A nanobody against Eubacterium thioredoxin

The target is thioredoxin from Eubacterium, a small redox protein with a reactive pair of cysteines. The site spans its active-site region and the neighbouring loops and helices.

Target sequence: MAVVKVDKTNFDEVVLNNDKPVIVDFWASWCGPCKMLSPVMEEVAAENDTFVVASLNVDDSMDIAQEYAVTNIPCLVVFKDGAEVNRSIGVISKEEVVALV

Starting nanobody: QVQLVETGGGSVQAGDSLTLSCAASERISSLDVIGWYRQVPGKEREPVAALFIATGSTNYADSVEGRFTISRDNAKNTMYLRMSSLKPEDTAVYYCAAAKLENPTYYSLYWGQGTQVTVSS

Modelled complex:
Amino acid sequence: MAVVKVDKTNFDEVVLNNDKPVIVDFWASWCGPCKMLSPVMEEVAAENDTFVVASLNVDDSMDIAQEYAVTNIPCLVVFKDGAEVNRSIGVISKEEVVALV
Amino acid sequence: QVQLVETGGGSVQAGDSLTLSCAASERISSLDVIGWYRQVPGKEREPVAALFIATGSTNYADSVEGRFTISRDNAKNTMYLRMSSLKPEDTAVYYCAAAKLENPTYYSLYWGQGTQVTVSS
């Protein structure tokens, strides 16, 4: 699958109301470490069909980032059945990303 | 933990100028990005201006470019937003913000509590 871009218009449907687990990458365009993680997240999405990979730009959706207390970027937050179940801060490996889910 | 406190908000007339201040609890020189965001009632918070400390580079939202200037005073540990030619559309709560690179893998983000700017026509 491909990484799904999310913002306030689709967050509920894509992340909260999804039957599959969803991992959300919170990022910003000025964030160098975020850019290092992005290609890793693209690979994870392409190689896995059992969960959804989403991305959320915090400059476009700061209210969502604040709701989930995202105070560090990049931040990965894993959702199952509409609830956060795990999170990770900073750049991590592809294997570590898959292990969060 | 960086604390940020905005001052300088208020009510002004269209065409006026206003300067917002943001005091930081740490040296501005220890931060990597400083900036201002604003939130118009009923809308998402949006970026207004950013200053990258290492390079001195600035970015502005299209709607404020040429009218707003971000700056800092390292001795006073304060960042500023000088707003000129204000329009009713600039009415919003303004937040100062900072980012600090903690290590090569992530930034920490910090926000102020906000200050109201109201521009009457």

Numbering is sequential along each chain, not by an antibody scheme. The structures and the effects of mutations all come from computation, with nothing measured at the bench.

Initially, the nanobody's CDR3 loop lies along target Trp30, Cys31 and Pro33 and the stretches Thr71 to Ile73 and Ile89 to Val91. Binder Val33 in CDR1 and Phe52 in CDR2 also meet Trp30, while the framework reaches target Lys8, Asp59 and Met62. Each candidate is built on and compared with the template, the best design so far. All mutations are in the binder.

Candidate 1 carries p.Tyr107Val and p.Ser108Asp in CDR3. Tyr107 rests against target Trp30, Cys31 and Pro33 and shares a backbone hydrogen bond with Ile73, while Ser108 hydrogen-bonds to target Asn72. The modelled interaction gets weaker. Both bonds survive, but valine trades the Cys31 contact for packing on Ile73. Poorer coverage of the cysteine or the new charge could be responsible.

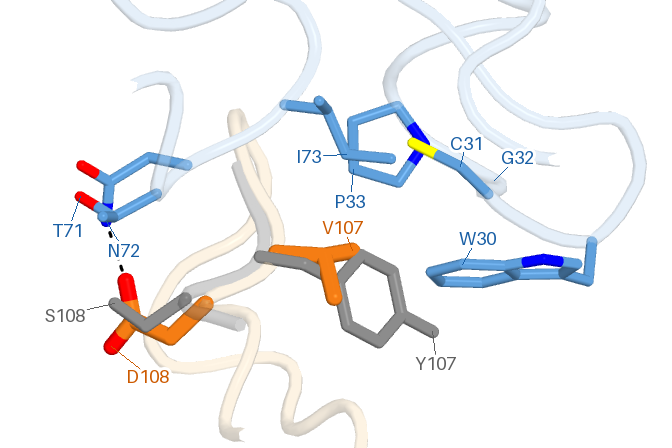
The mutations p.Tyr107Val and p.Ser108Asp near target Trp30, Cys31, Asn72 and Ile73, with old side chains gray, new ones orange and target residues blue. Throughout, dashed lines are the polar contacts of just the one model drawn; some don't hold up in repeat predictions, and the text doesn't count them.

Candidate 2 combines p.Phe52Gly, p.Tyr106Phe and p.Tyr107Trp. Phe52 touches target Trp30, Tyr106 lies against Asn72, Ile89 and Gly90, and Tyr107 covers the active-site loop. It is predicted to bind far worse, and no reliable docking emerges. Deleting one ring beside Trp30 while enlarging another may spoil the fit, though the lost Tyr106 hydroxyl could also matter.

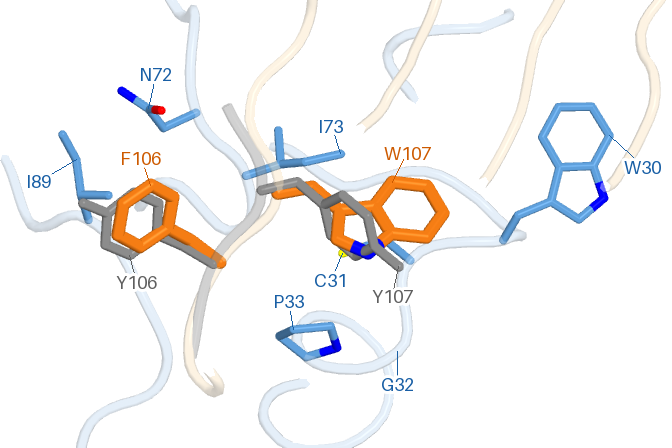
Binder p.Tyr107Trp and p.Tyr106Phe beside target Trp30, Pro33, Asn72 and Ile89.

Candidate 3 introduces p.Tyr106Leu and p.Leu109Phe. Tyr106 spans target Asn72, Ile89 and Gly90; Leu109 nestles against target Trp30, Thr71 and Ile73, with a backbone bond to Thr71. The predicted effect is strongly negative, leaving the binder's position uncertain. Both replacements are hydrophobic, so shape may be the problem.

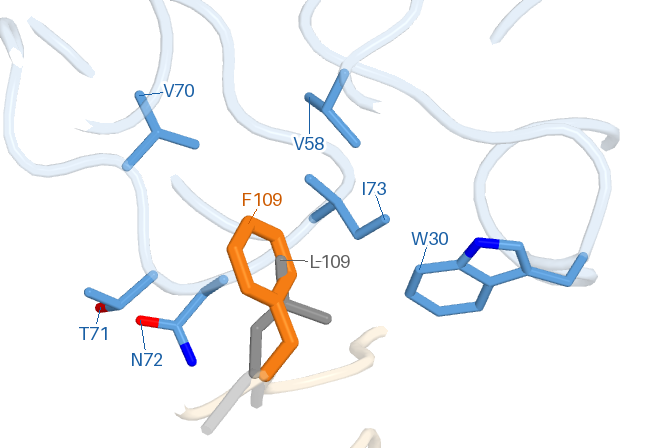
Binder p.Leu109Phe among target Trp30, Thr71 and Ile73.

Candidate 4 has p.Thr105Asn, p.Tyr106Leu and p.Tyr107Trp. Thr105 contacts target Gly90 and Val91 and bonds to the Val91 backbone, and the two tyrosines continue the contact through Asn72 to Trp30. It scores far below the template, without a trustworthy complex. Reshaping three consecutive contact residues may disturb the backbone pairing along this stretch.

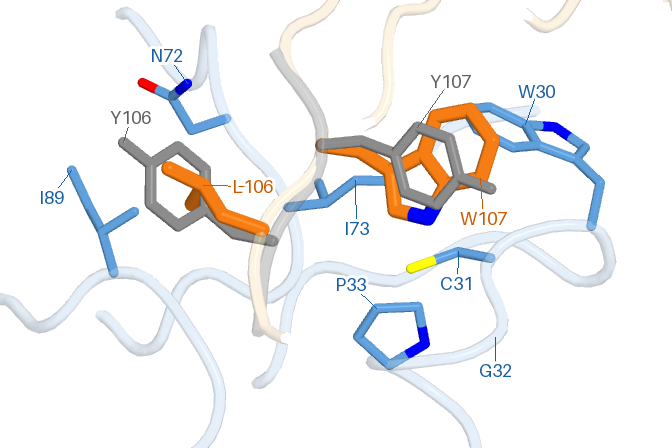
Binder p.Tyr107Trp and p.Tyr106Leu near target Trp30, Cys31, Asn72 and Ile89.

Candidate 5 brings together p.Pro104Gly, p.Thr105Arg and p.Tyr107Pro. Pro104 only grazes target Pro33 and Met36, whereas Thr105 and Tyr107 pair with the backbones of target Val91 and Ile73. The set is predicted to be highly deleterious, and the docking becomes uncertain. Proline at 107 is a natural suspect because it has no amide hydrogen and constrains the backbone, but its effect is not isolated.

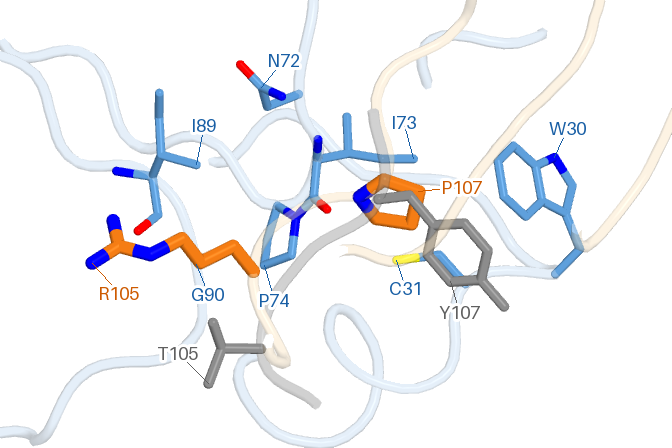
Binder p.Tyr107Pro and p.Thr105Arg, superimposed on the template's pose, near target Trp30, Ile73 and Gly90.

Candidate 6 pairs p.Tyr107Ser with p.Ser108Leu, replacing the ring over target Trp30, Cys31 and Pro33 and the hydroxyl beside Asn72. The modelled interaction gets much weaker, with no dependable pose. A small polar residue now stands where there was nonpolar packing, and a greasy one where there was a hydrogen bond; either mismatch could be costly.

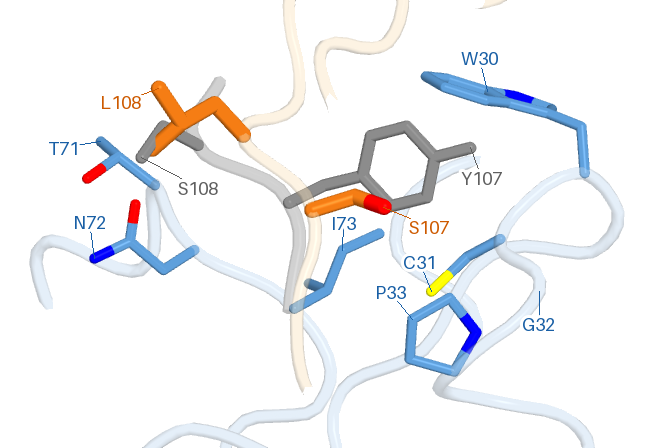
Binder p.Tyr107Ser and p.Ser108Leu beside target Trp30, Pro33 and Asn72.

Candidate 7 contains p.Leu101Val, p.Pro104Val and p.Tyr107Ser. All three original CDR3 residues meet target Pro33, Pro104 only lightly. Predicted binding is far worse, and the binder cannot be placed with confidence. Shortening both 101 and 107 plausibly removes too much nonpolar surface from around the target proline.

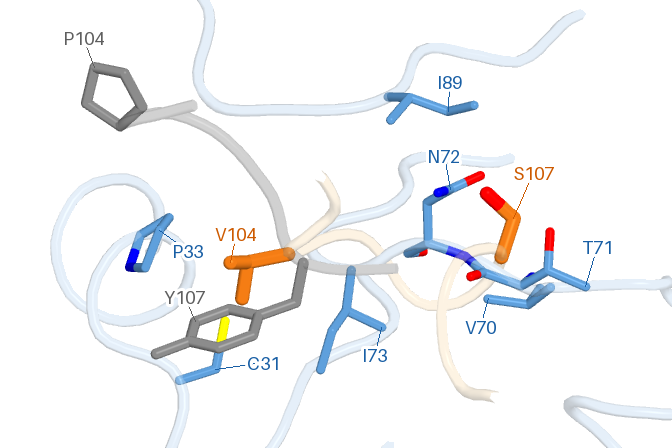
Binder p.Tyr107Ser and p.Pro104Val, overlaid on the template's pose, near target Cys31, Pro33 and Ile73.

Candidate 8 carries p.Val33Ile, p.Asn103Pro and p.Tyr107Leu. Val33 touches target Trp30, Asn103 has no consistent partner, and Tyr107 lies over Trp30, Cys31 and Pro33. It is predicted to bind far better and becomes the template, with all three mutations carried forward. Ile33 still meets Trp30, and Pro103 has no steady contact. Leu107 gives up Pro33 but retains Trp30, Cys31 and the Ile73 backbone bond. Elsewhere, binder Ala99 leaves Trp30, while framework Glu44 gains contact with target Ser61 and hydrogen bonds to the Met62 and Asp63 backbones. Better packing around Trp30 or a stiffer loop may reseat the whole domain, but the credit cannot be divided.

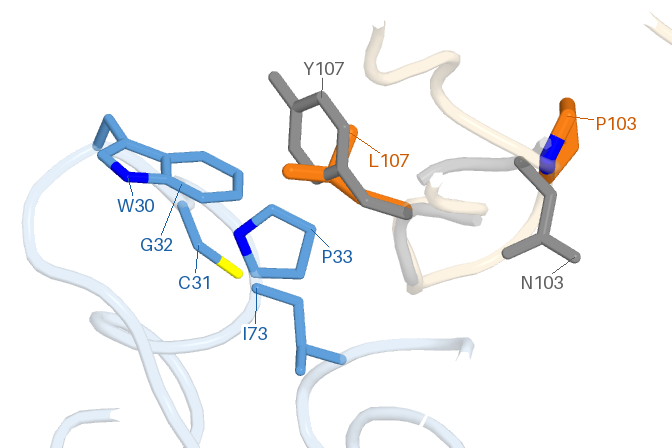
Binder p.Tyr107Leu and p.Asn103Pro, with target Trp30, Cys31, Pro33 and Ile73.

Candidate 9 introduces p.Phe52Leu, p.Tyr106Gln and p.Leu109His. Phe52 and Leu109 both contact target Trp30, and Tyr106 lies on Asn72, Ile89 and Gly90. The predicted effect is strongly negative, and no convincing complex forms. Losing two aromatic rings and putting a polar group against Trp30 and Ile73 probably erodes the packing.

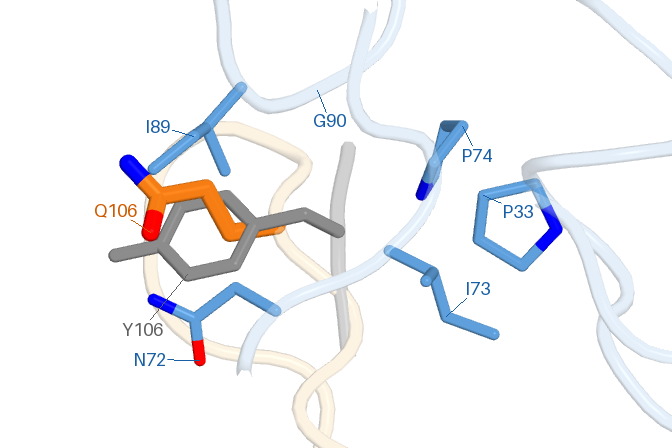
Binder p.Tyr106Gln beside target Asn72, Ile89 and Gly90.

Candidate 10 combines p.Leu107Trp and p.Leu109Ile. These leucines both touch target Trp30 and bond to the backbones of Ile73 and Thr71, respectively. The pair scores far below the template, with no secure pose. Tryptophan may be too bulky, as every candidate carrying it at 107 has lost its docking, and isoleucine's branch near the backbone may also interfere.

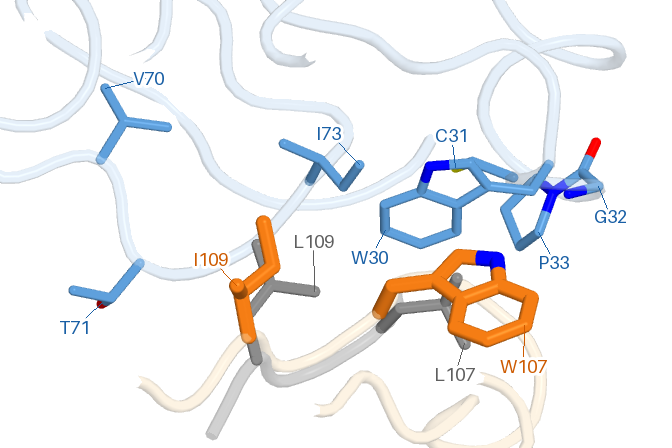
Binder p.Leu107Trp and p.Leu109Ile near target Trp30, Cys31, Thr71 and Ile73.

Candidate 11 has p.Pro104Gly and p.Thr105Leu. In the current template, Pro104 makes no lasting contact, and Thr105 touches target Val91 and bonds to its backbone. The modelled interaction gets stronger, so both mutations enter the template. Gly104 brushes target Gly90 and Val91, and Leu105 preserves threonine's contacts. Glycine may let the loop settle closer, and leucine may suit the nonpolar valine better, although so small a change in contacts cannot decide the matter.

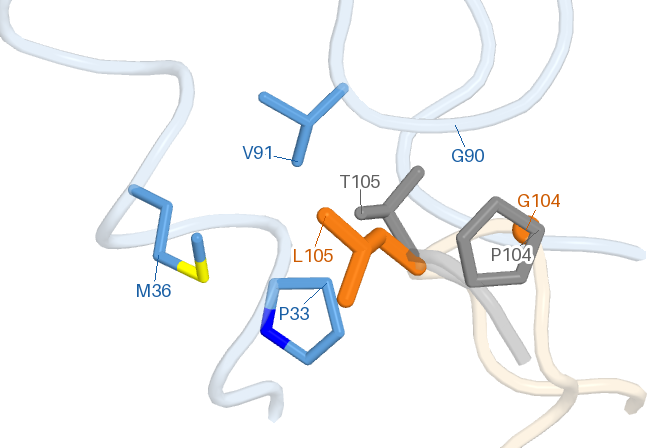
Binder p.Thr105Leu and p.Pro104Gly near target Pro33, Met36, Gly90 and Val91.

Candidate 12 pairs p.Gly104Asn with p.Leu107Ile. Gly104 skims target Gly90 and Val91, and Leu107 sits on Trp30 and Cys31. This is predicted to be highly deleterious. Ile107 actually adds packing on target Pro33 and Ile73, and binder Ala99 returns to Trp30, but Asn104 has no steady partner and binder Tyr106 loses target Gly90. The loop may have shifted unfavourably despite the extra contacts.

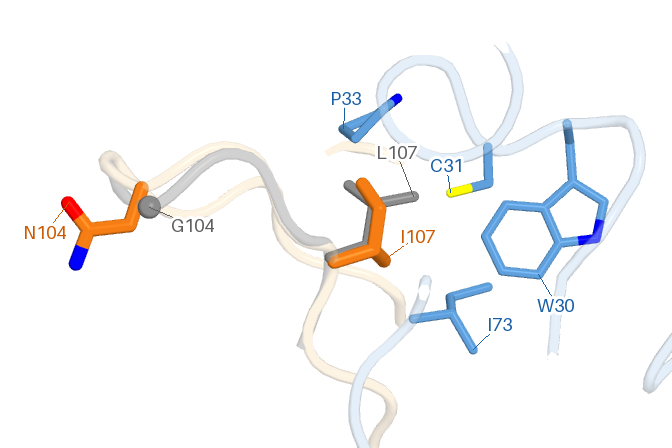
Binder p.Leu107Ile and p.Gly104Asn, with target Trp30, Cys31, Pro33 and Ile73.

Candidate 13 carries p.Gly104Leu and p.Leu105Asn, changing the light touch on target Gly90 and Val91 and the residue paired with the Val91 backbone. It is predicted to bind worse. Leu104 finds no stable contact, Asn105 exchanges Val91 and its hydrogen bond for target Pro33, and binder Tyr106 again loses Gly90. This suggests that the loop tip has moved away from that segment.

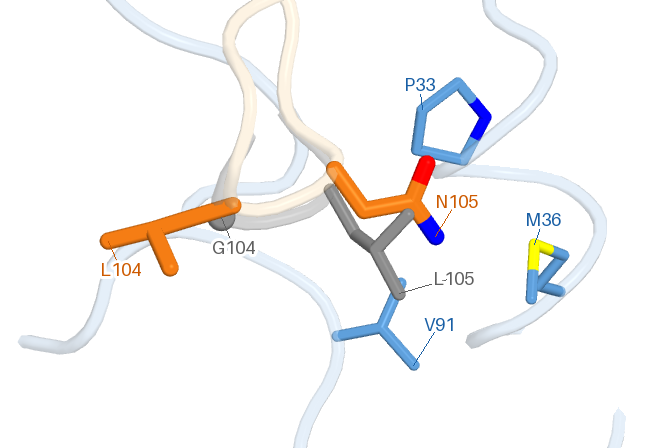
Binder p.Leu105Asn and p.Gly104Leu near target Pro33, Met36 and Val91.

Candidate 14 introduces p.Phe52His and p.Leu105Tyr. Phe52 lies against target Trp30, while Leu105 both touches and hydrogen-bonds to Val91. The pair is predicted to be about neutral, and the template stands. His52 makes only glancing contact with Trp30. Tyr105 loses the backbone bond but spreads across target Pro33, Met36 and Val91, so broader nonpolar contact may offset the losses.

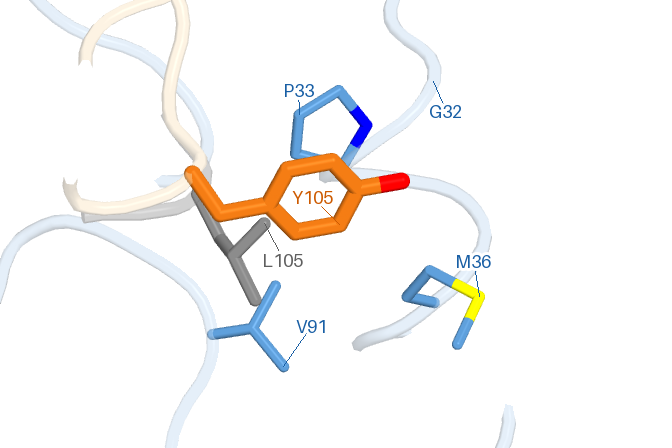
Binder p.Leu105Tyr beside target Pro33, Met36 and Val91.

Candidate 15 contains p.Leu105Ser, p.Leu107Ile and p.Ser108Ala, whose original residues engage target Val91, the Trp30 and Cys31 pair, and Asn72, respectively. It scores far below the template. Ser105 keeps the Val91 contacts and Ile107 adds Pro33, but Ala108 cannot make serine's hydrogen bond. Framework Tyr37 and Pro47 lose their packing on target Asp59. As in candidate 12, binder Ala99 regains Trp30 and Tyr106 loses Gly90, hinting that isoleucine at 107 changes how the binder sits.

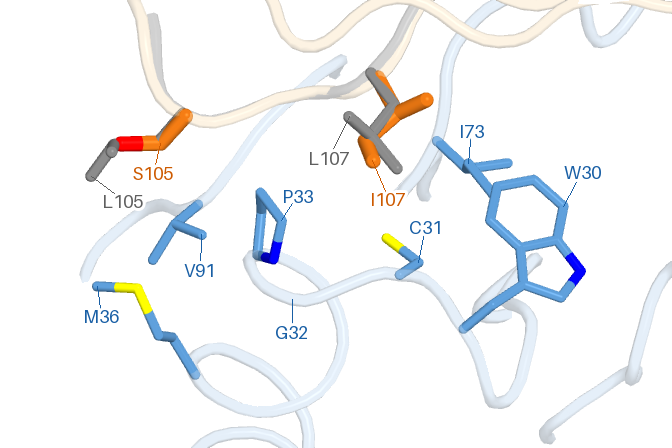
Binder p.Leu107Ile and p.Leu105Ser near target Trp30, Pro33, Ile73 and Val91.

Candidate 16 combines p.Phe52Asp, p.Leu101Asp and p.Ser108Asp, at positions contacting target Trp30, Pro33 and Asn72, respectively. The modelled interaction gets much weaker, and no credible pose remains. Two of the carboxylates replace hydrophobic groups facing nonpolar rings, where shedding water would probably be expensive.

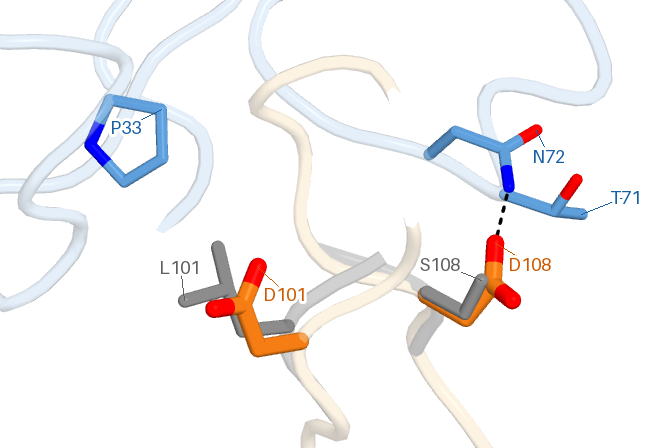
Binder p.Ser108Asp and p.Leu101Asp near target Pro33, Thr71 and Asn72.

The best design is candidate 11, carrying p.Val33Ile, p.Asn103Pro, p.Pro104Gly, p.Thr105Leu and p.Tyr107Leu. Its interface is modelled with confidence, and it is predicted to bind far better than the starting nanobody.

Final sequence: QVQLVETGGGSVQAGDSLTLSCAASERISSLDIIGWYRQVPGKEREPVAALFIATGSTNYADSVEGRFTISRDNAKNTMYLRMSSLKPEDTAVYYCAAAKLEPGLYLSLYWGQGTQVTVSS

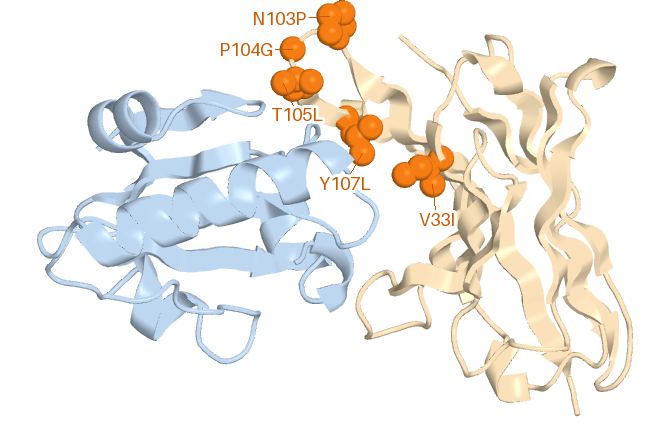
The whole final complex, with the target pale blue, the binder pale orange and side chains that differ from the start as orange spheres.

For this target, the predictions favor a CDR3 that pairs its backbone with target Thr71, Ile73 and Val91 through binder positions 109, 107 and 105, while hydrophobic side chains surround target Trp30. The best design uses Ile33, Phe52, Leu107 and Leu109 for that cluster, with Leu101 on target Pro33. Binder Tyr106 covers target Asn72, Ile89 and Gly90, and the small, polar Ser108 hydrogen-bonds to Asn72. Framework Tyr37, Glu44, Arg45, Pro47 and Trp111 form a second patch on target Asp59 to Asp63, though none of them was mutated.

At the loop tip, the predictions favor Pro103, Gly104 and a sizeable hydrophobic residue at 105, either leucine or possibly tyrosine. They disfavor tryptophan, proline, serine and the beta-branched valine and isoleucine at 107, replacements for Tyr106, Ser108 or Leu109, and acidic groups facing target Trp30 or Pro33. Because every candidate changes several residues, these preferences are inferences from combinations, and together they point to a snug, mostly nonpolar fit that keeps the CDR3 backbone aligned with the target.